Engineer: A tryptophan on one of the target's helices marks this site, on the sigma subunit of glutamate mutase from Actinomycetes.

The target is: MSTSFRCLVSTVESDSHIWNLVYLQKLLEEHGGLVRNLGSCTPVPVVLRGIEEHRPDLLVVSSINGHGHHGARVLMTELRSRGIELPCVVGGKLTTSESDNDRVRRDLIDQGWTDVFTGEEAVPRFRDFLHQGKQHGFAAWQPPSAPVPPWDNPELVIAGAV

The starting minibinder is: PTVDDAIKFLFNYADYLINELGYSKAQAIVAGFDYIEMMINLYPEERSFWQAVNDKLTDLLDLVWDPLKDELRKLADF

A model of the two together, with the target as the first chain:
């Protein structure tokens, strides 16, 4: 893994927010990213052409309109239908309720997303992801939160739920 | 109008927001990018011009990034 990496930044097709993409570009550049910013309201064909033209190590998708969960699922379906295995991450506000963040993250990871960065700790988690990906490749990333088994959570064992 | 003309307008716009409307520097910077977003939405046939303006404004952000990045982060969702 070199000290730099190539990446695309985009939104989902239904999201038009430019500032979040610009902030994301600056954050990626701070970590050695060579960034191609695809702009807001990114259609899937534009993402596909960006992958071919830029040959990135990472696709980073942002959505803050509350409907990004659906858009992220649609994008991954299209990528998989074309056999693309590029590491992909998505973050921002993907639903209208933050209480859904863990469920949405699990769903998207199960679909093939490398990880999902939502909530108050999204930025520090994303920085750690970038640091590790630079050193070991982004495809090697293992999302850090595994389910806590009931026997490793004394509160659940005491309650007798598991 | 050129990309440099648009950048000059956006700096004047930021000065207006700060001096007349009480915006912080970070708020005014974000408002400049919001203006570009609005122009792309209103005039999609001019997207390549406004994307070039966005690219240049993003490069210029490097000049103030370090002292403002914590405040700018609060104005972004990721």
């Amino acid at each position: 893994m070199s000290t730099s990496f190539r990446c695309l930044v985009s939104t989902v097709e239904s999201d038009s927010h430019i500032w979040n993409l610009v902030y994301l570009q600056k954050l990626l550049e701070e970590h050695g990213g060579l960034v191609r910013n695809l702009g807001s309201c990114t259609p899937v064909p534009v993402v596909l052409r960006g992958i071919e033209e830029h040959r990135p190590d990472l696709l980073v998708v942002s959505s803050i309109n509350g409907h990004g969960h659906h858009g992220a699922r649609v994008l991954m379906t299209e990528l998989r239908s074309r056999g693309i295995e590029l590491p992909c991450v998505v973050g921002g506000k993907l639903t209208t309720s933050e209480s859904d963040n863990d469920r949405v993250r699990r769903d998207l990871i199960d679909q093939g997303w490398t990880d999902v960065f939502t909530g108050e700790e999204a930025v520090p988690r994303f920085r750690d992801f970038l640091h590790q990906g630079k050193q070991h490749g982004f495809a090697a990333w293992q999302p850090p939160s595994a389910p806590v088994p009931p026997w490793d959570n004394p509160e659940l064992v005491i309650a007798g739920a598991v | 109008p050129t990309v440099d003309d648009a950048i000059k307008f956006l700096f004047n716009y930021a000065d207006y927001l700060i001096n007349e409307l009480g915006y912080s520097k970070a708020q005014a910077i974000v408002a400049g990018f919001d203006y570009i977003e609005m122009m792309i939405n209103l005039y999609p046939e001019e997207r390549s011009f406004w994307q070039a303006v966005n690219d240049k404004l993003t490069d210029l952000l490097d000049l103030v990034w370090d002292p403002l990045k914590d405040e700018l982060r609060k104005l972004a969702d990721f």

How do they meet?

Analyst: All structures and outcomes here are computed, and none has been tested experimentally. The binder's Val30, Phe33, Leu61 and Leu72 surround the target's Trp19, while its last residue, Phe78, rests against the target's Leu24 and Phe126. Each mutant edits the binder and is compared with the incumbent, the best design so far.

Engineer: Does Phe33Asn with Leu75Met enhance binding?

Analyst: No, it reduces predicted binding, and no reliable pose emerges. Phe33 covers the target's Ile18, Trp19 and Val22, a greasy patch that probably suits polar asparagine poorly, though Leu75Met may contribute.

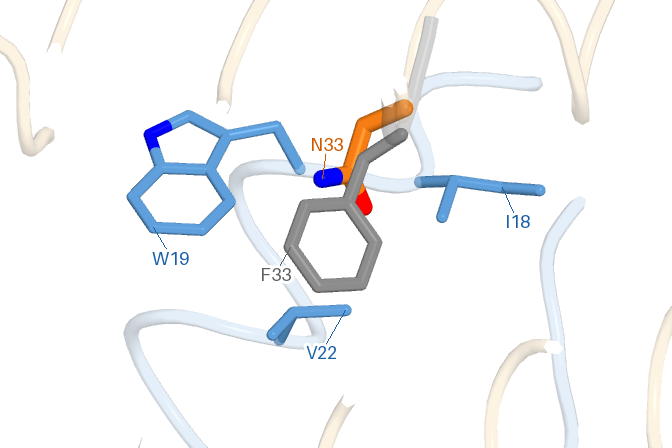
Phe33Asn overlaid on the earlier pose by the target's Ile18, Trp19 and Val22, with the old side chain gray, the new orange and the target blue. The close-ups each come from a single predicted structure, whose polar contacts are dashed; some don't hold up in repeat predictions, and the text doesn't count them.

Engineer: Do Phe33Leu, Leu61Ile, Lys69Met and Leu75Met together gain or lose affinity?

Analyst: They lose much predicted affinity, leaving the pose uncertain. Phe33 and Leu61 change shape beside the target's Trp19, and methionine cannot keep Lys69's salt bridge to its Glu30.

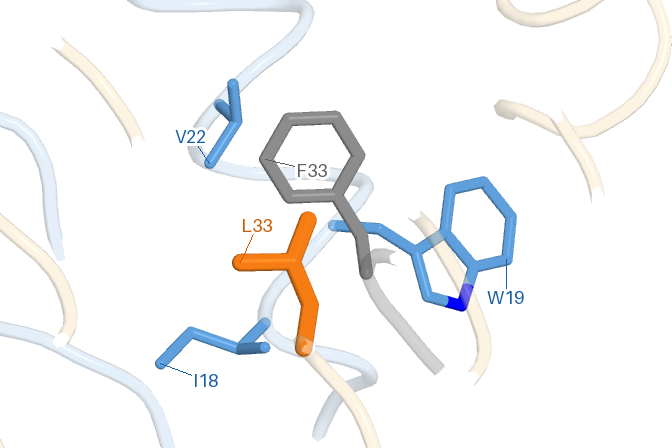
Phe33Leu by the target's Ile18, Trp19 and Val22.

Engineer: Does Phe33Val with Leu72Asn compromise binding?

Analyst: Yes, severely, in a prediction with no dependable pose. Both edits remove hydrophobic surface that lies against the target's Trp19, so either could be responsible.

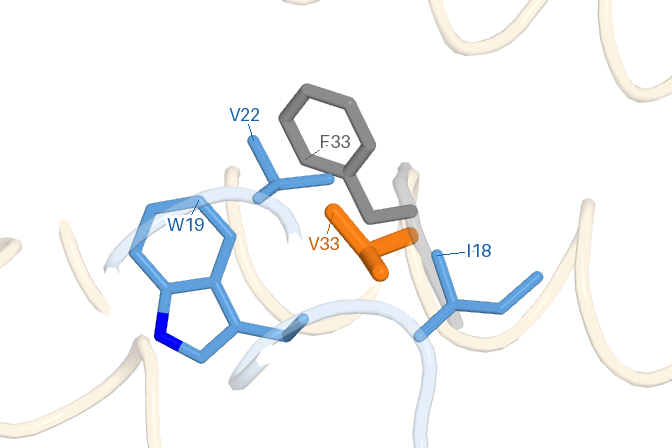
Phe33Val overlaid on the earlier pose by the target's Ile18, Trp19 and Val22.

Engineer: Do Asn41His, Asp62Trp, Ala76Asn and Phe78Ile enhance binding?

Analyst: No, predicted binding falls, and the placement is unclear. The mutant gives up Asp62's salt bridge to the target's Lys26 and the terminal aromatic ring, but these effects can't be separated from the others.

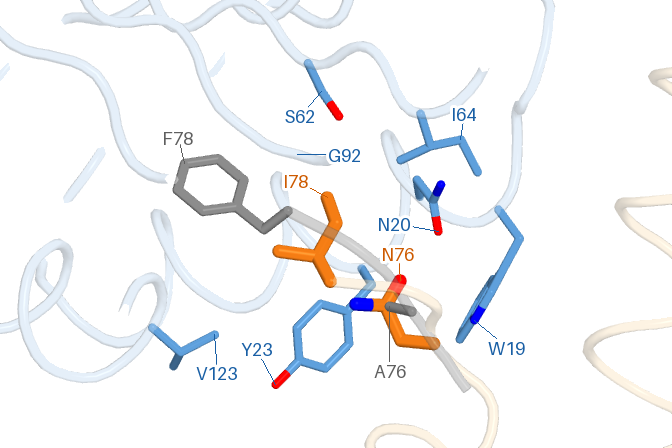
Phe78Ile and Ala76Asn near the target's Trp19, Tyr23 and Val123.

Engineer: Is Phe78Arg alone a gain or a loss?

Analyst: A large predicted loss, without a trustworthy pose. The target's Leu24 and Phe126 offer a nonpolar surface, where a charge is presumably costly to bury.

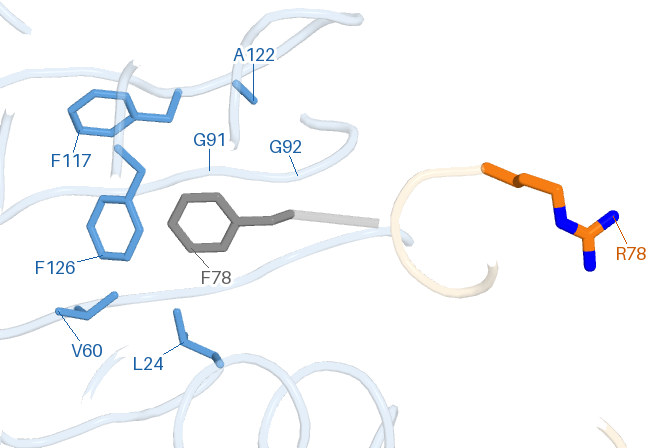
Phe78Arg overlaid on the earlier pose by the target's Leu24, Phe117 and Phe126.

Engineer: Does Ile36Tyr compromise binding?

Analyst: Yes, it is predicted to, and the pose becomes uncertain. Ile36, on the second helix, only grazes the target's Ile18, so a bulky ring may not fit.

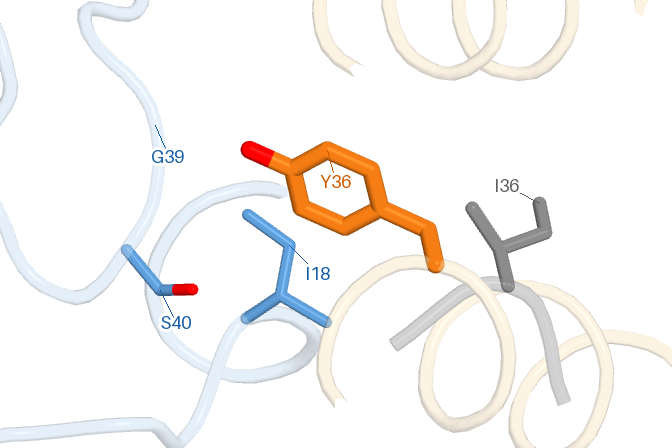
Ile36Tyr by the target's Ile18, Gly39 and Ser40.

Engineer: Does Leu61Gly enhance binding?

Analyst: No, modelled binding drops sharply, with no settled pose. Leu61 lies against the target's Trp19 and Lys26. Glycine removes that packing and may loosen the third helix.

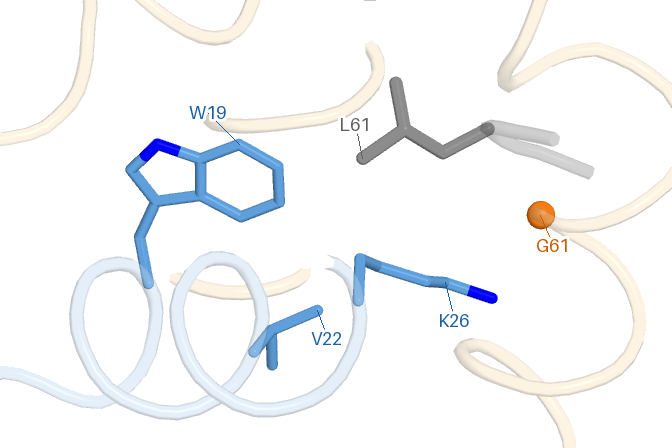
Leu61Gly by the target's Trp19, Val22 and Lys26.

Engineer: Do Arg47Met, Arg73Lys, Ala76Arg and Phe78Ser gain or lose affinity?

Analyst: They lose heavily in the prediction, and no clear pose remains. Methionine can't make Arg47's hydrogen bond to the target's Leu38 backbone, positive charge accumulates near its Arg127, and the terminal ring disappears. Any could matter.

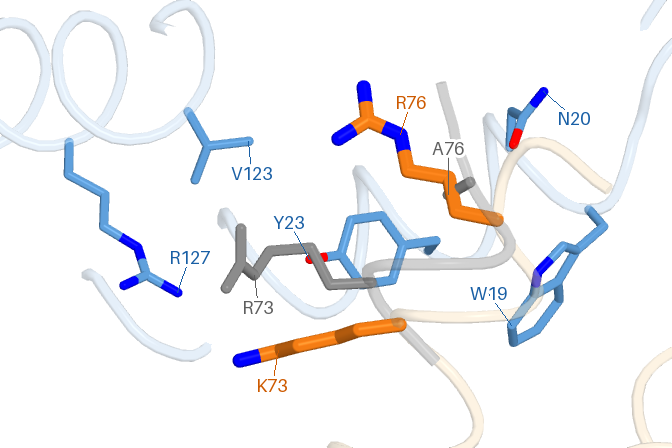
Arg73Lys and Ala76Arg near the target's Tyr23, Val123 and Arg127.

Engineer: Does Leu72Trp with Phe78Leu compromise binding?

Analyst: Yes, expected binding is weaker and the pose unreliable. Both stay hydrophobic, so shape may be the issue: too much bulk against the target's Trp19, or too little against its Leu24 and Phe126.

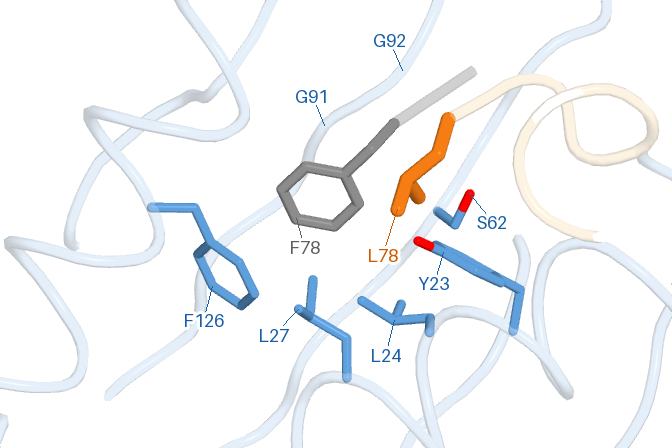
Phe78Leu by the target's Tyr23, Leu24 and Phe126.

Engineer: Does Leu61Phe enhance binding?

Analyst: No, it greatly reduces predicted binding, with no convincing pose. Since glycine also loses, the space by the target's Trp19 and Lys26 seems to suit leucine's size.

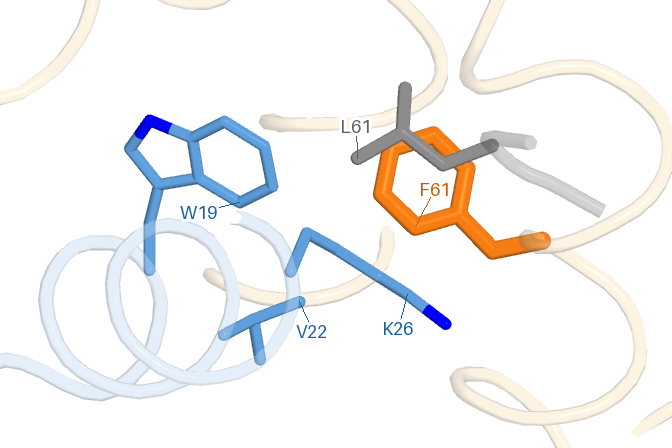
Leu61Phe by the target's Trp19, Val22 and Lys26.

Engineer: Do Arg47Tyr, Asn54Ser, Arg73Glu and Leu75Phe gain or lose affinity?

Analyst: They gain a great deal of predicted affinity, and this mutant becomes the incumbent. Arg73, on the fourth helix, sits near the target's like-charged Arg127. Glu73 instead forms a salt bridge with it, hydrogen-bonds to Tyr23 and touches Val123. Tyr47 bonds to the target's Ser40 backbone in place of Leu38, while Ser54 and Phe75 make only glancing contact. The binder's Phe78 also reaches the target's Ser62 and Val90. The charge reversal is a plausible cause, but it isn't isolated.

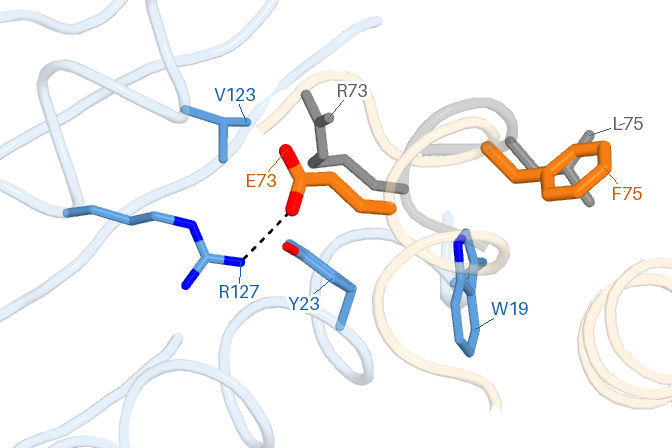
Arg73Glu and Leu75Phe near the target's Trp19, Tyr23 and Arg127.

Engineer: Does Ala76Val compromise binding relative to this incumbent?

Analyst: No, it's a predicted improvement and is carried forward. In the terminal loop, alanine touches the target's Tyr23, whereas valine also reaches Trp19, probably filling a gap between the rings. The binder's Phe75 gains a backbone hydrogen bond to that tryptophan.

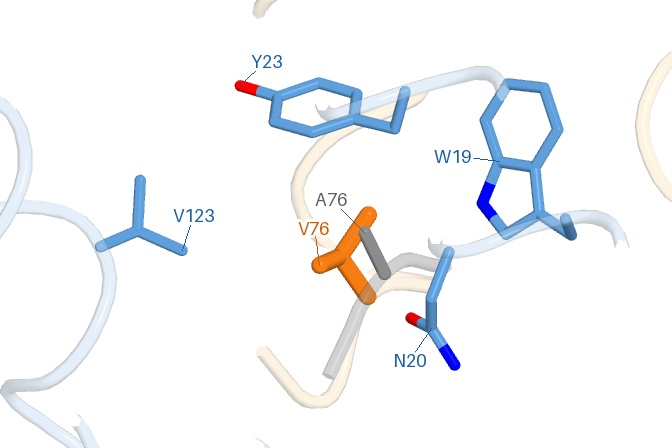
Ala76Val by the target's Trp19, Asn20 and Tyr23.

Engineer: Do Ile36Leu, Gln51Met, Lys69Arg and Phe78Ile enhance binding?

Analyst: No, computed binding is much weaker. Phe78 now fills a pocket lined by the target's Leu24, Val60, Ser62, Val90, Gly91, Phe117 and Phe126. Isoleucine touches Leu24, Val123 and Phe126 but misses the strands, a likely cost. Also, Leu36 loosens from the target's Ile18, and Arg69 keeps the bridge to its Glu30 but approaches its Arg127.

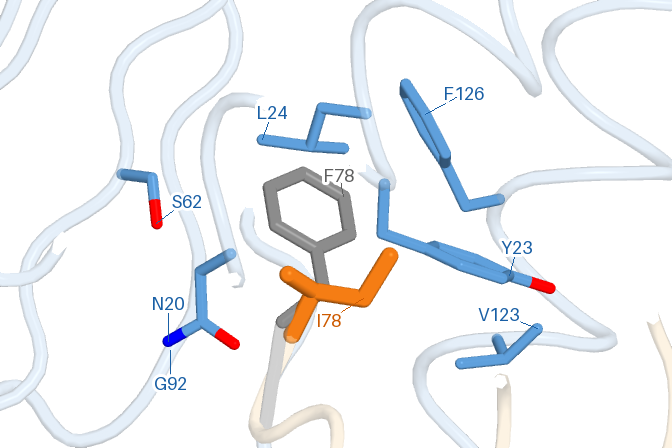
Phe78Ile by the target's Leu24, Val123 and Phe126.

Engineer: Does Leu72Ile gain or lose affinity?

Analyst: It loses substantially in the prediction. Isoleucine still touches the target's Trp19, but the binder's Phe33 loses contact with Ile18, and its Glu37 and Asp77 lose hydrogen bonds to the target's Ile18 and Asn20. Branching nearer the backbone may shift how the binder sits.

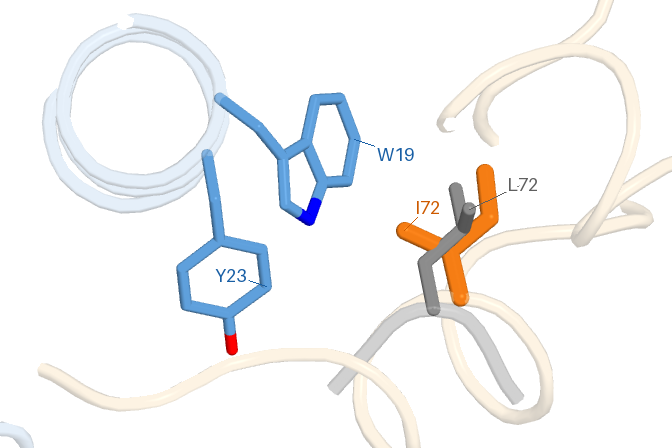
Leu72Ile by the target's Trp19 and Tyr23.

Engineer: Does Leu61Tyr compromise binding?

Analyst: Yes, predicted binding declines. Tyrosine keeps no steady hold on the target's Trp19 or Lys26, although the binder's Trp65 now touches Trp19. Again a ring seems too large here.

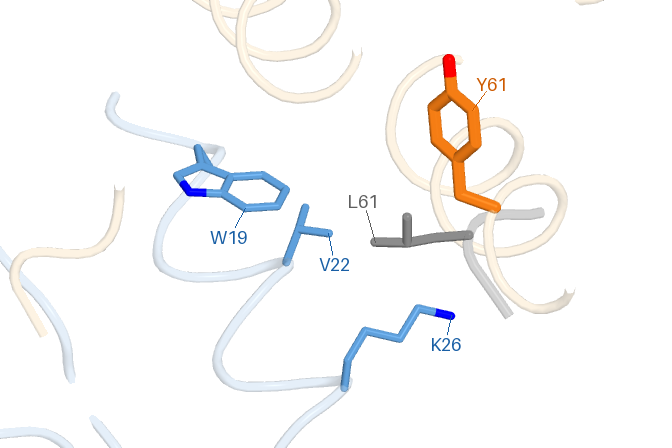
Leu61Tyr by the target's Trp19, Val22 and Lys26.

Engineer: Do Ile36Phe, Lys69Leu, Glu73Phe and Phe78Met enhance binding?

Analyst: No, modelled binding falls steeply, and the pose is unresolved. The edits remove the charges that pair with the target's Glu30 and Arg127, along with the pocket-filling ring, so no single cause stands out.

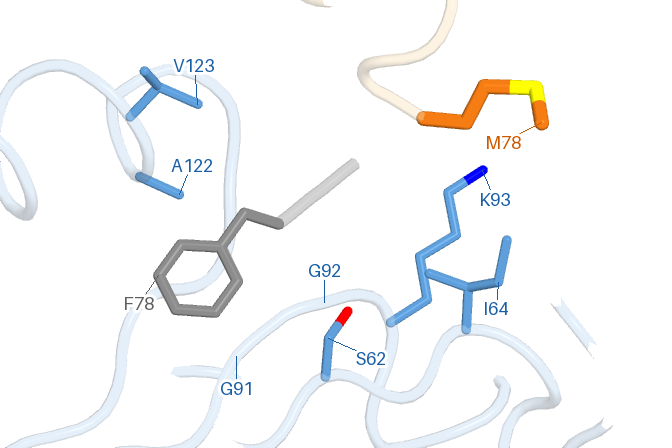
Phe78Met overlaid on the earlier pose by the target's Ser62, Gly91 and Gly92.

Engineer: Is Val30Ala a gain or a loss?

Analyst: A large predicted loss. Alanine still touches the target's Trp19, and the binder's Ile29 joins it, so the contacts don't explain the drop. Perhaps valine fills the space more snugly.

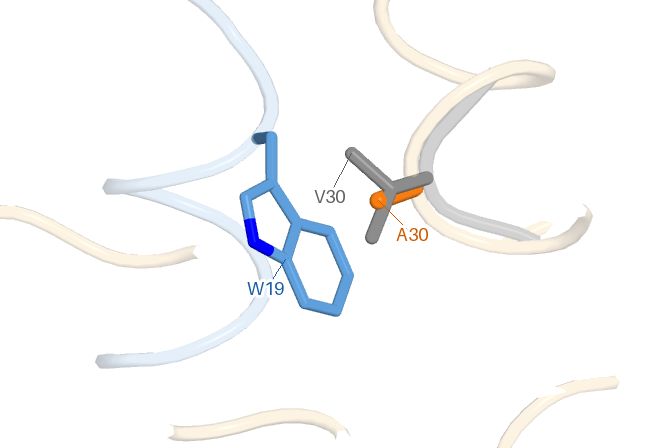
Val30Ala by the target's Trp19.

Engineer: Does Ile36Ala with Glu37Gly compromise binding?

Analyst: No, it roughly matches the incumbent in the prediction, and the incumbent stays. Ala36 only brushes the target's Ile18. Glu37's hydrogen bond to the Ile18 backbone goes, but Gly37 bonds to the target's Ser16 through its own backbone, and the binder's Ser54 meets Ile18, possibly compensating.

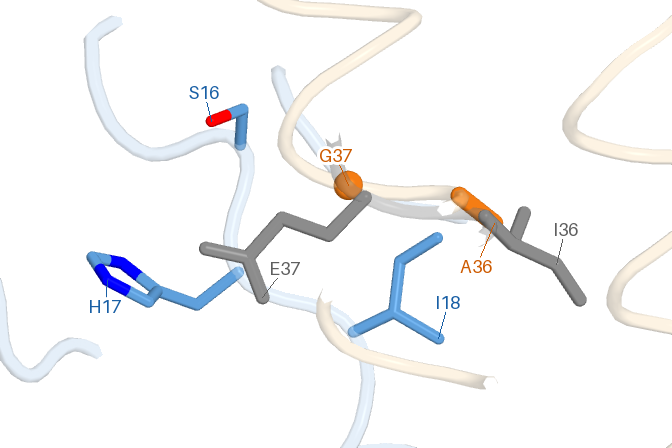
Glu37Gly and Ile36Ala by the target's Ser16, His17 and Ile18.

Engineer: Does Gln51Lys with Ala52Lys enhance binding?

Analyst: Yes, it enhances predicted binding, and both edits are kept. On the third helix, Gln51 only skims the target's Gly39 and Ser40, whereas the longer lysine lies against Gly39 and hydrogen-bonds to its Asn37 backbone. Position 52 has no steady target contact before or after, so Lys51 is the likelier contributor, though it isn't tested alone.

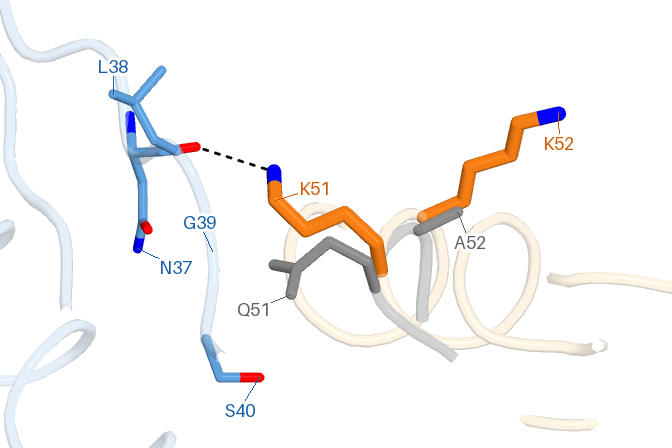
Gln51Lys and Ala52Lys near the target's Asn37, Gly39 and Ser40.

Engineer: Which design is best overall?

Analyst: That one, carrying Arg47Tyr, Gln51Lys, Ala52Lys, Asn54Ser, Arg73Glu, Leu75Phe and Ala76Val. It is predicted to bind far better than the start, with a confidently modelled interface.

Its sequence is: PTVDDAIKFLFNYADYLINELGYSKAQAIVAGFDYIEMMINLYPEEYSFWKKVSDKLTDLLDLVWDPLKDELEKFVDF

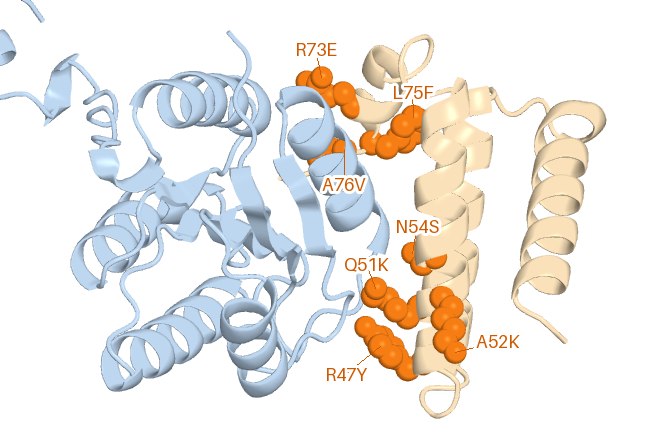
The final complex, with the target pale blue, the binder pale orange and side chains that differ from the start as orange spheres.

Engineer: What does this target want from a binder?

Analyst: The predictions favor a closely fitted hydrophobic collar around the target's Trp19, built from the binder's Val30, Phe33, Leu61, Leu72 and Val76, plus Phe78 in the pocket by the target's Leu24 and Phe126. Single edits support those choices, except at Phe33, which only changes alongside others.

Around that core, the best design pairs the binder's Asp62, Lys69, Glu73 and Asp77 with the target's Lys26, Glu30, Arg127 and Lys93, respectively, while its Tyr47 and Lys51 donate hydrogen bonds to the target's backbone. Binder positions 36 and 37 tolerate shrinking together.

The predictions disfavor a ring at binder position 36, glycine or a ring at 61, trimming Val30, reshaping Leu72 and replacing Phe78, and, less certainly, positive charge near the target's Arg127.